Antibody recognition of a Paenibacillus DUF3006 domain-containing protein

The target, a DUF3006 domain-containing protein from Paenibacillus: MIRGVIELFECDIATIKVDDHTIEYPKHLLPIDAQVGDIVLIEGNKITLDKEATDAYKREADEAGRTEV

The starting antibody Fv: VH: QVQLVQSGAELKKPGSSVKVSCKASGYTFTDYYMNWVKQAPGQGLEWIGRIRPRYDITHYNQDFKDKATLTVDKSTNTAYMELSSLRSEDTAVYYCARGPGFVFDDWGQGTLVTVSS VL: DIQMTQSPSTLSASVGDRVTITCKASENILILLSWYQQKPGKAPKLLIYGAYILQTGVPSRFSGSGSGTDFTLTISSLQPDDFATYYCGQNYIGAFTFGQGTKVEVK

Computed backbone of the complex, before any changes:
Amino acid sequence: MIRGVIELFECDIATIKVDDHTIEYPKHLLPIDAQVGDIVLIEGNKITLDKEATDAYKREADEAGRTEV
Amino acid sequence: QVQLVQSGAELKKPGSSVKVSCKASGYTFTDYYMNWVKQAPGQGLEWIGRIRPRYDITHYNQDFKDKATLTVDKSTNTAYMELSSLRSEDTAVYYCARGPGFVFDDWGQGTLVTVSS
Amino acid sequence: DIQMTQSPSTLSASVGDRVTITCKASENILILLSWYQQKPGKAPKLLIYGAYILQTGVPSRFSGSGSGTDFTLTISSLQPDDFATYYCGQNYIGAFTFGQGTKVEVK
């Protein structure tokens, strides 16, 4: 199982950040409501959105930005 | 229709350089990576690198970092690959290929570069 | 770098045969594999991406399967137009890499 964050859509390709690198995944295999910034869980050809983890990730990113300023 | 039209065949001497062009039409040039692929005579395919035209961001295969230079001209929707310090093993057909990421959905017709004394 | 190994290197077949070509990755690449067809003197043509997604305009006799490290391209009933060389390629991490190719030729 791989956890990642959607960074970009380009045609039928989603760029997903996984740890310290990115992968390019077919966009139409993502849930139809997937958006840039969403956390996804990838296991083979099964992909799910984690809305609660997405909200938590956004919260942590906001705290990190405030810390660095 | 998407079209990628490459420049014509080149006959070069060892030690010289060559610049191959790939003119794109039928799509928004700045929205897609342009990739370059080498195929030596009787051999398979080898990825050289790619360029994102909107930002001039390049990615090179390590084996080609010191051999190939990728550029674009956004005003003419043309991608370029320059090969330096040509040697006989650089003799190949070179393709440009459009792709979102590494999915190469449209290809140029190929450019034969021959390096001979 | 991720290495892609195709088998067989050459395959002799007749029109109407079911043809199976395999591609093995040295590491888990999920489903991030594409298949290309190339005829002599012509550029490669994308057949399949995402391991099993058929590119627009490609005949339905072509299909792909697999995930992780083991992938298969199948031609359900070989046609005269299908004699060609087939390449797999991975787009998971880093530089794109191709398999060495599988030539499908007349038996």
């Amino acid at each position: 199982m791989i956890r990642g964050v959607i960074e970009l859509f380009e045609c039928d390709i989603a760029t997903i950040k996984v740890d310290d690198h990115t992968i390019e995944y077919p966009k139409h295999l993502l849930p139809i409501d997937a958006q840039v910034g969403d956390i996804v869980l990838i296991e083979g050809n099964k992909i799910t959105l984690d809305k609660e983890a997405t909200d938590a990730y956004k919260r942590e990113a906001d705290e990190a930005g405030r810390t660095e300023v | 229709q998407v079209q990628l039209v490459q420049s014509g065949a080149e006959l070069k001497k060892p030690g010289s350089s060559v610049k191959v062009s790939c003119k794109a039409s039928g799509y928004t040039f700045t929205d897609y990576y342009m990739n370059w692929v080498k195929q030596a005579p009787g051999q398979g395919l080898e990825w050289i690198g790619r360029i994102r035209p909107r930002y001039d961001i390049t990615h090179y295969n390590q084996d080609f970092k010191d051999k190939a230079t990728l550029t674009v001209d956004k005003s003419t929707n043309t991608a370029y690959m320059e090969l330096s310090s040509l040697r006989s093993e650089d003799t190949a057909v070179y393709y440009c290929a459009r792709g979102p990421g590494f999915v190469f959905d449209d290809w140029g017709q190929g450019t034969l570069v021959t390096v001979s004394s | 770098d991720i290495q892609m190994t195709q088998s067989p290197s050459t395959l002799s077949a007749s029109v109407g045969d079911r043809v199976t070509i395999t591609c093995k990755a040295s590491e888990n690449i999920l489903i991030l594999l594409s298949w290309y067809q190339q005829k002599p003197g012509k550029a490669p043509k994308l057949l399949i991406y995402g391991a099993y997604i058929l590119q627009t305009g490609v005949p339905s006799r072509f299909s792909g399967s697999g995930s992780g490290t083991d992938f298969t391209l199948t031609i359900s009933s070989l046609q005269p137009d299908d004699f060609a060389t087939y390449y797999c390629g991975q787009n998971y991490i880093g530089a794109f890499t191709f398999g060495q190719g599988t030539k499908v030729e007349v038996k």

The site combined acidic residues (E10, D12, E24) with a largely hydrophobic surface (I23, Y25, P26, L29). At the start, VH R50 and VH R52 formed salt bridges with E24 and E10, respectively, while VL covered the hydrophobic surface. Numbering is sequential along each chain, and residues without a VH or VL label belong to the target. All structures and outcomes came from comparing computed predictions of the interface, not from measurement.

1. VH Y33A with VL I31G, L32Y and I93L appeared to impair predicted binding severely. VL I31 had rested against Y25 and N45, VL L32 against Y25, and VL I93 against H21, while VH Y33 grazed E24. Removing one side chain beside Y25 and enlarging its neighbour may have spoiled the fit, but no reliable pose emerged.

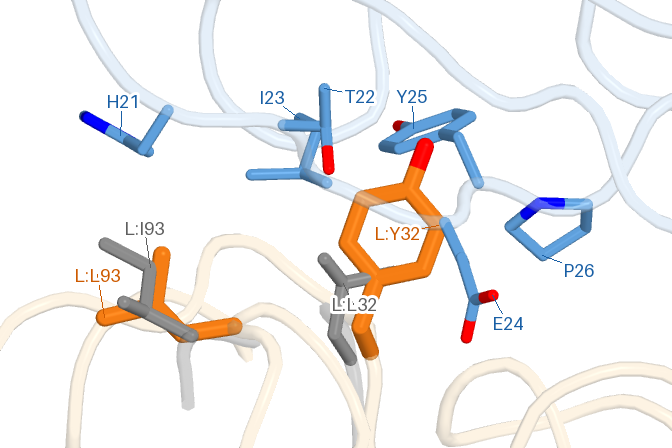
VL L32Y and I93L are overlaid on the earlier pose near H21 and Y25, with old side chains gray, new ones orange and target residues blue. Throughout, dashed lines are the polar contacts of just the one model drawn; only those that persist from model to model count as bonds in the text.

2. Engineered into the running best, VH P100Y and VL L32Y greatly loosened modelled binding. The original residues had lain against I13 and Y25, respectively. The variant could not be placed with confidence, so crowding by either tyrosine remained a conjecture.

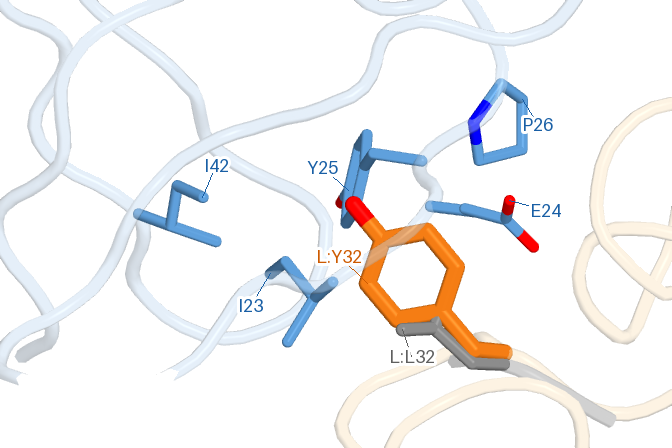
VL L32Y is overlaid on the earlier pose near I23 and Y25.

3. VH D31E, Y32F and F102V with VL L32S were expected to weaken binding. VH Y32 had contacted C11, while the other two VH residues only brushed the target. Serine offered less nonpolar surface to Y25 than VL L32 had, but the uncertain pose left the cause open.

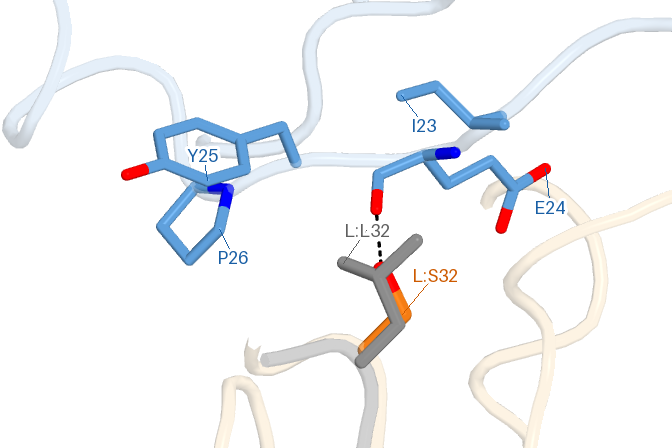
VL L32S is shown near I23 and Y25.

4. Predicted affinity for the VH R52K, VL Y49S variant stayed about the same. Lysine kept the positive charge and the salt bridge to E10. Serine gave up a hydrogen bond to D12 and packing against H28, suggesting that these were dispensable here. The starting design remained the running best.

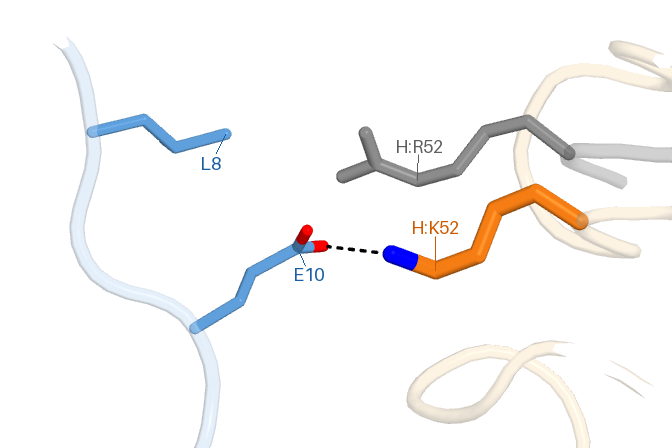
VH R52K is shown with L8 and E10.

5. VH F102Y with VL I31M appeared to improve predicted binding. Where phenylalanine had only grazed E24, tyrosine, with its added hydroxyl, hydrogen-bonded to D12 and lay against E24, Y25 and P26. Methionine kept the Y25 and N45 contacts and reached I47. VL Y49 gained a hydrogen bond to H28 and VL Y92 met H21, although VL L32 lost Y25. Both mutations entered the running best.

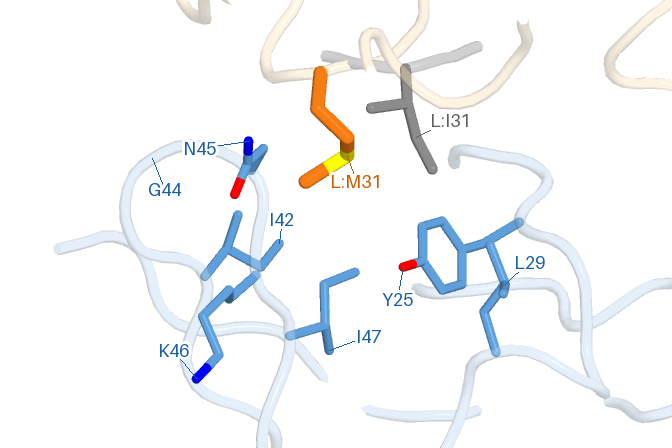
VL I31M is shown with Y25, N45 and I47.

6. Introduced together, VH R54H and G101F with VL Y52R and N91H sharply loosened modelled binding. VH R54 had paired with E10, and VL Y52 had touched N45. VH G101 and VL N91 had both skirted E24, where larger rings might not fit. Lost charge pairing and crowding were plausible causes, but there was no dependable structure to distinguish them.

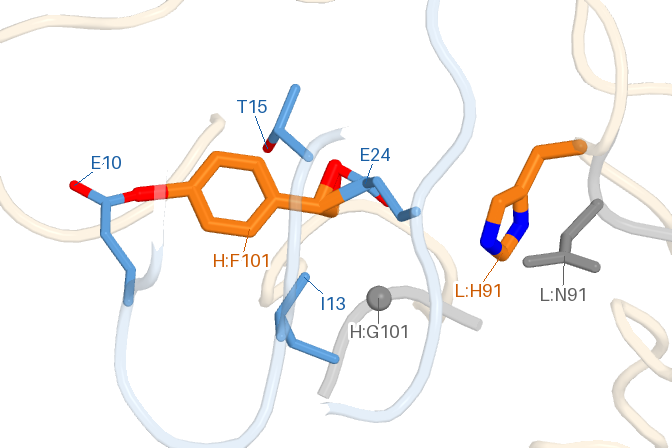
VH G101F and VL N91H are shown near I13 and E24.

7. VH Y55W with VL L30Y was expected to weaken binding greatly. Tryptophan lost the tyrosine's hydrogen bond to E10 and scarcely reached that residue, while VL Y30 contacted M1 and I2 in place of I42. VL L32 regained Y25, but VH Y102 lost E24 and Y25, and VL I93 lost H21, suggesting a disturbance across the interface.

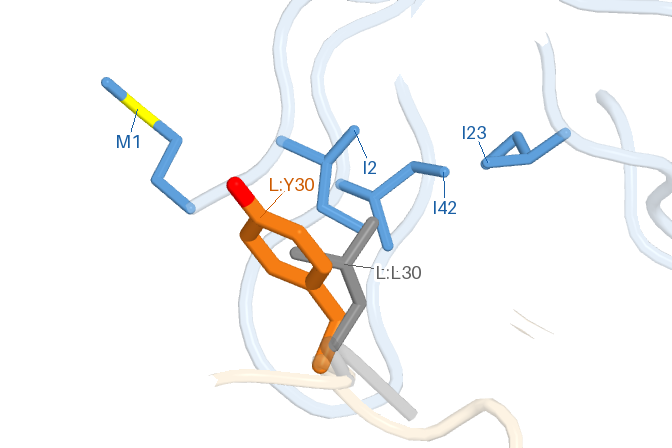
VL L30Y is shown with M1, I2 and I42.

8. Predicted affinity for the variant carrying VH R52Y, Y55K and Y102M with VL I93H was about unchanged. Two positions traded roles at E10: VH Y52 now supplied a hydrogen bond and packing, and VH K55 a salt bridge. VL H93 still met H21. VH M102 kept only a glancing contact with E24, and the contacts did not explain why this loss was tolerated. The running best was retained.

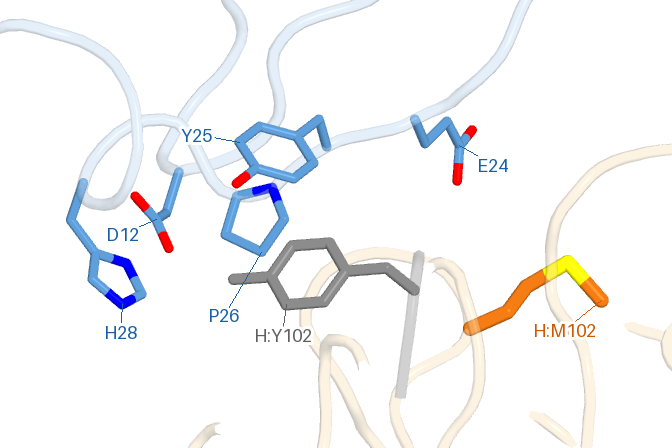
VH Y102M is shown with D12, E24, Y25 and P26.

9. VL Y49Q and Y52N appeared to impair predicted binding severely. VL Y49 had covered P26 and H28 and hydrogen-bonded to the latter, while VL Y52 had met N45. The smaller amides probably replaced two aromatic surfaces poorly, although the new binding geometry was unresolved.

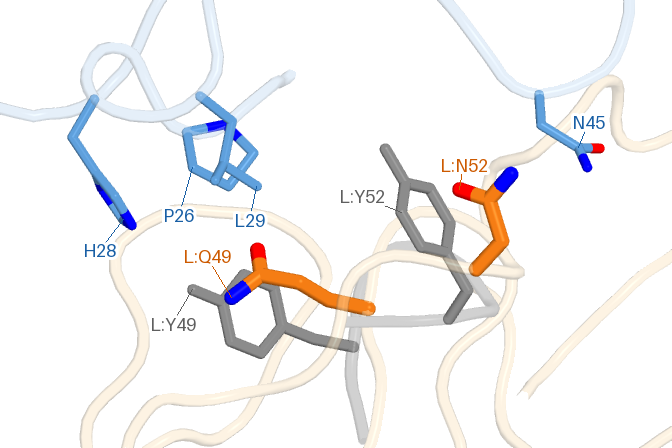
VL Y49Q and Y52N are shown with P26, H28 and N45.

10. Built into the running best, VH D31F, Y55R and Y102M with VL M31Y greatly loosened modelled binding. The replaced residues had engaged a broad area that included E10, C11, D12 and Y25, and no convincing pose remained. Since design 8 had tolerated VH Y102M, the other mutations or their combination with it seemed the likelier cause.

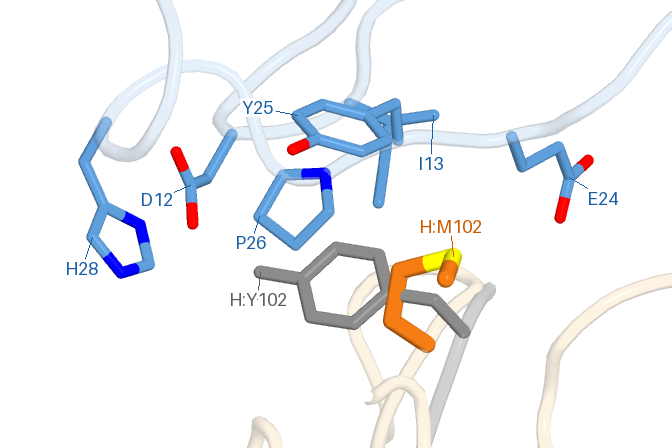
VH Y102M is shown near D12, I13 and Y25.

11. VH Y33F with VL M31I was expected to improve binding. Without its hydroxyl, the ring at VH 33 settled against E24, which it had only brushed before. The restored isoleucine gave up I47 but held Y25 and N45, and its neighbours VL L30 and VL L32 recovered I2 and Y25, respectively. VL Y49 lost P26. Either mutation could have supplied the gain, and both were carried forward.

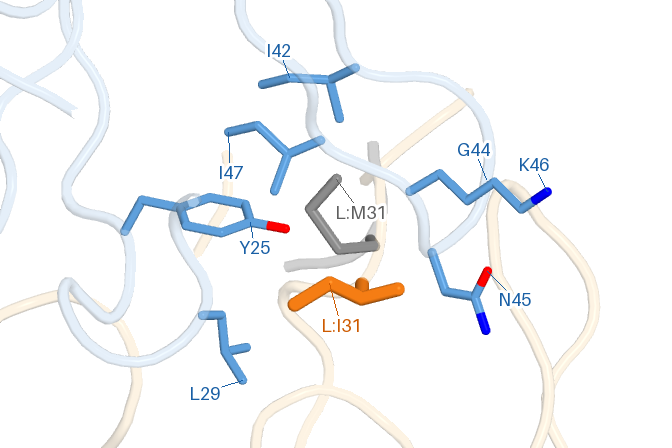
VL M31I is shown with Y25, N45 and I47.

12. Predicted affinity for the variant with VH F33I and Y55P went down. Neither new residue held a stable contact, so the ring against E24 and the hydrogen bond and packing at E10 were gone. VH R54 also lost its salt bridge to E10, perhaps because the adjacent proline altered the loop.

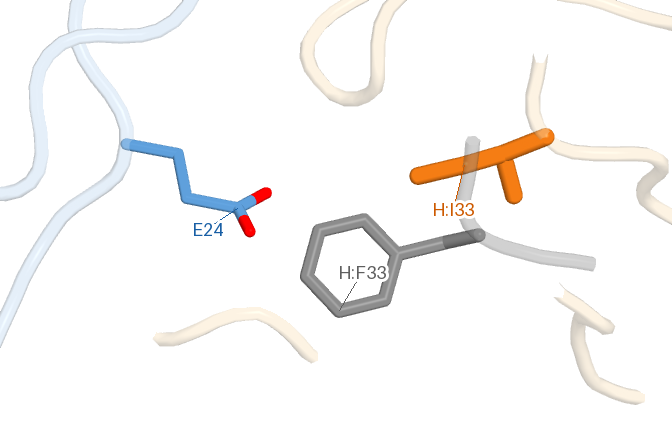
VH F33I is shown with E24.

13. VL Y52S and I93R appeared to impair predicted binding. Serine no longer reached N45, and arginine only skimmed H21, against which isoleucine had rested. Packing thus diminished at both positions without a new polar interaction to compensate.

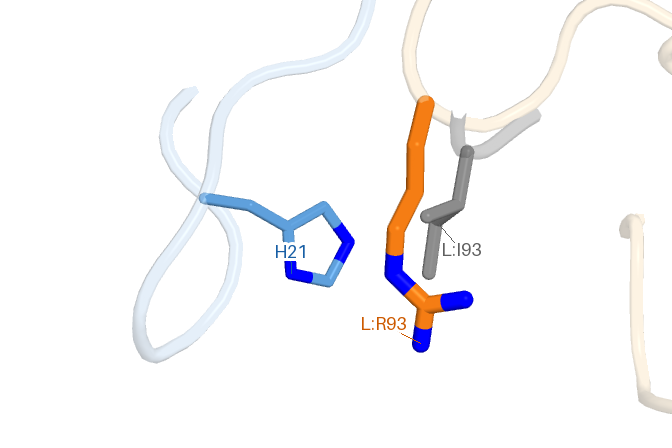
VL I93R is shown with H21.

14. Added to the running best, VH P100V and Y102G with VL I31H and L32A drastically loosened modelled binding. VH P100 had contacted I13, and the other three had all converged on Y25. Glycine and alanine probably stripped away much of that packing, though the variant's pose was unreliable.

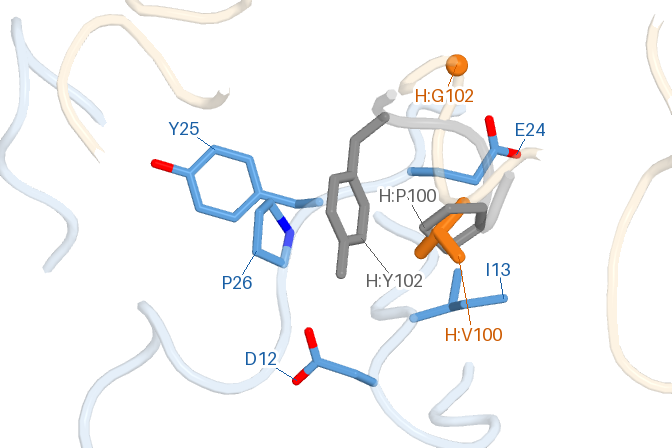
VH Y102G and P100V are overlaid on the earlier pose near D12, I13 and Y25.

15. VH V103S and F104L with VL I93R and G94Q were expected to improve binding. VL R93 kept the H21 contact and added a salt bridge to D20, while VL Q94 hydrogen-bonded to T22, where glycine had made no lasting contact. VL Y92 gained a backbone hydrogen bond to H21, and VL Y49 regained P26. Neither VH position engaged the target before or after, although indirect effects were possible. The contrast with design 13 suggested that the arginine depended on its surroundings. All four mutations were kept.

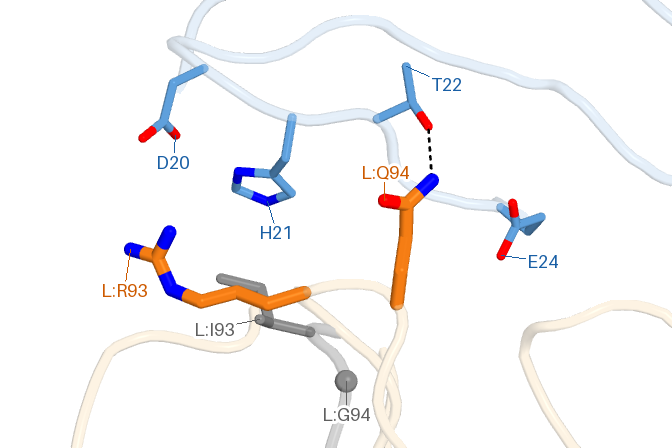
VL I93R and G94Q are shown with D20, H21 and T22.

16. Predicted affinity for the VH Y102D, VL I31P variant fell steeply. Aspartate retained only the P26 contact, plausibly because D12 and E24 repelled its charge. Proline held N45 but lost Y25. Packing also disappeared between VH F33 and E24, VH Y55 and E10, and VL Y49 and P26.

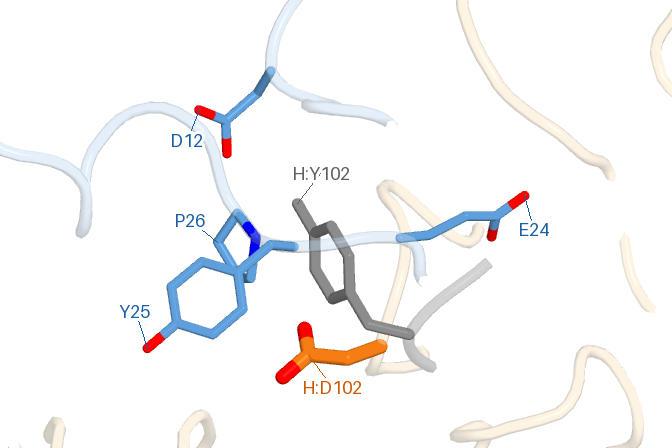
VH Y102D is shown with D12, E24, Y25 and P26.

Design 15 was the best overall, with a confidently modelled interface and far better predicted binding than the start. It carried VH Y33F, F102Y, V103S and F104L, together with VL I93R and G94Q.

Its sequence: VH: QVQLVQSGAELKKPGSSVKVSCKASGYTFTDYFMNWVKQAPGQGLEWIGRIRPRYDITHYNQDFKDKATLTVDKSTNTAYMELSSLRSEDTAVYYCARGPGYSLDDWGQGTLVTVSS VL: DIQMTQSPSTLSASVGDRVTITCKASENILILLSWYQQKPGKAPKLLIYGAYILQTGVPSRFSGSGSGTDFTLTISSLQPDDFATYYCGQNYRQAFTFGQGTKVEVK

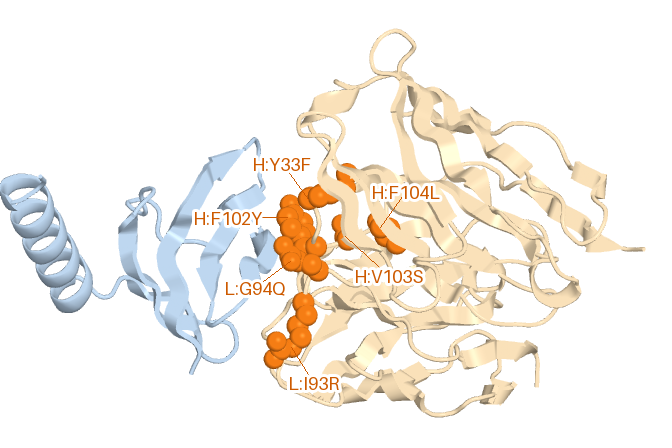
The final complex is shown with the target pale blue, the binder pale orange and side chains that differ from the start as orange spheres.

The predictions favored meeting the target's acidic residues with positive charges and hydrogen-bond donors: VH R50 at E24, and VH R52, R54 and Y55 around E10, where some exchange of roles was tolerated. They also favored phenylalanine at VH 33 against E24, and tyrosine at VH 102 spanning D12 and E24 to P26, although methionine served in one combination. On VL, the preferred arrangement was aliphatic side chains at 30 to 32 against I2, I23 and Y25, tyrosine at VL 52 beside N45, and VL Y92, R93 and Q94 making polar contacts along D20 to T22.

The predictions disfavored designs with aspartate or glycine at VH 102, tryptophan or proline at VH 55, aromatic or very small residues at VL 30 to 32, or loss of both VL Y49 and VL Y52. Because every design changed several residues, these preferences were inferred from combinations rather than from single mutations.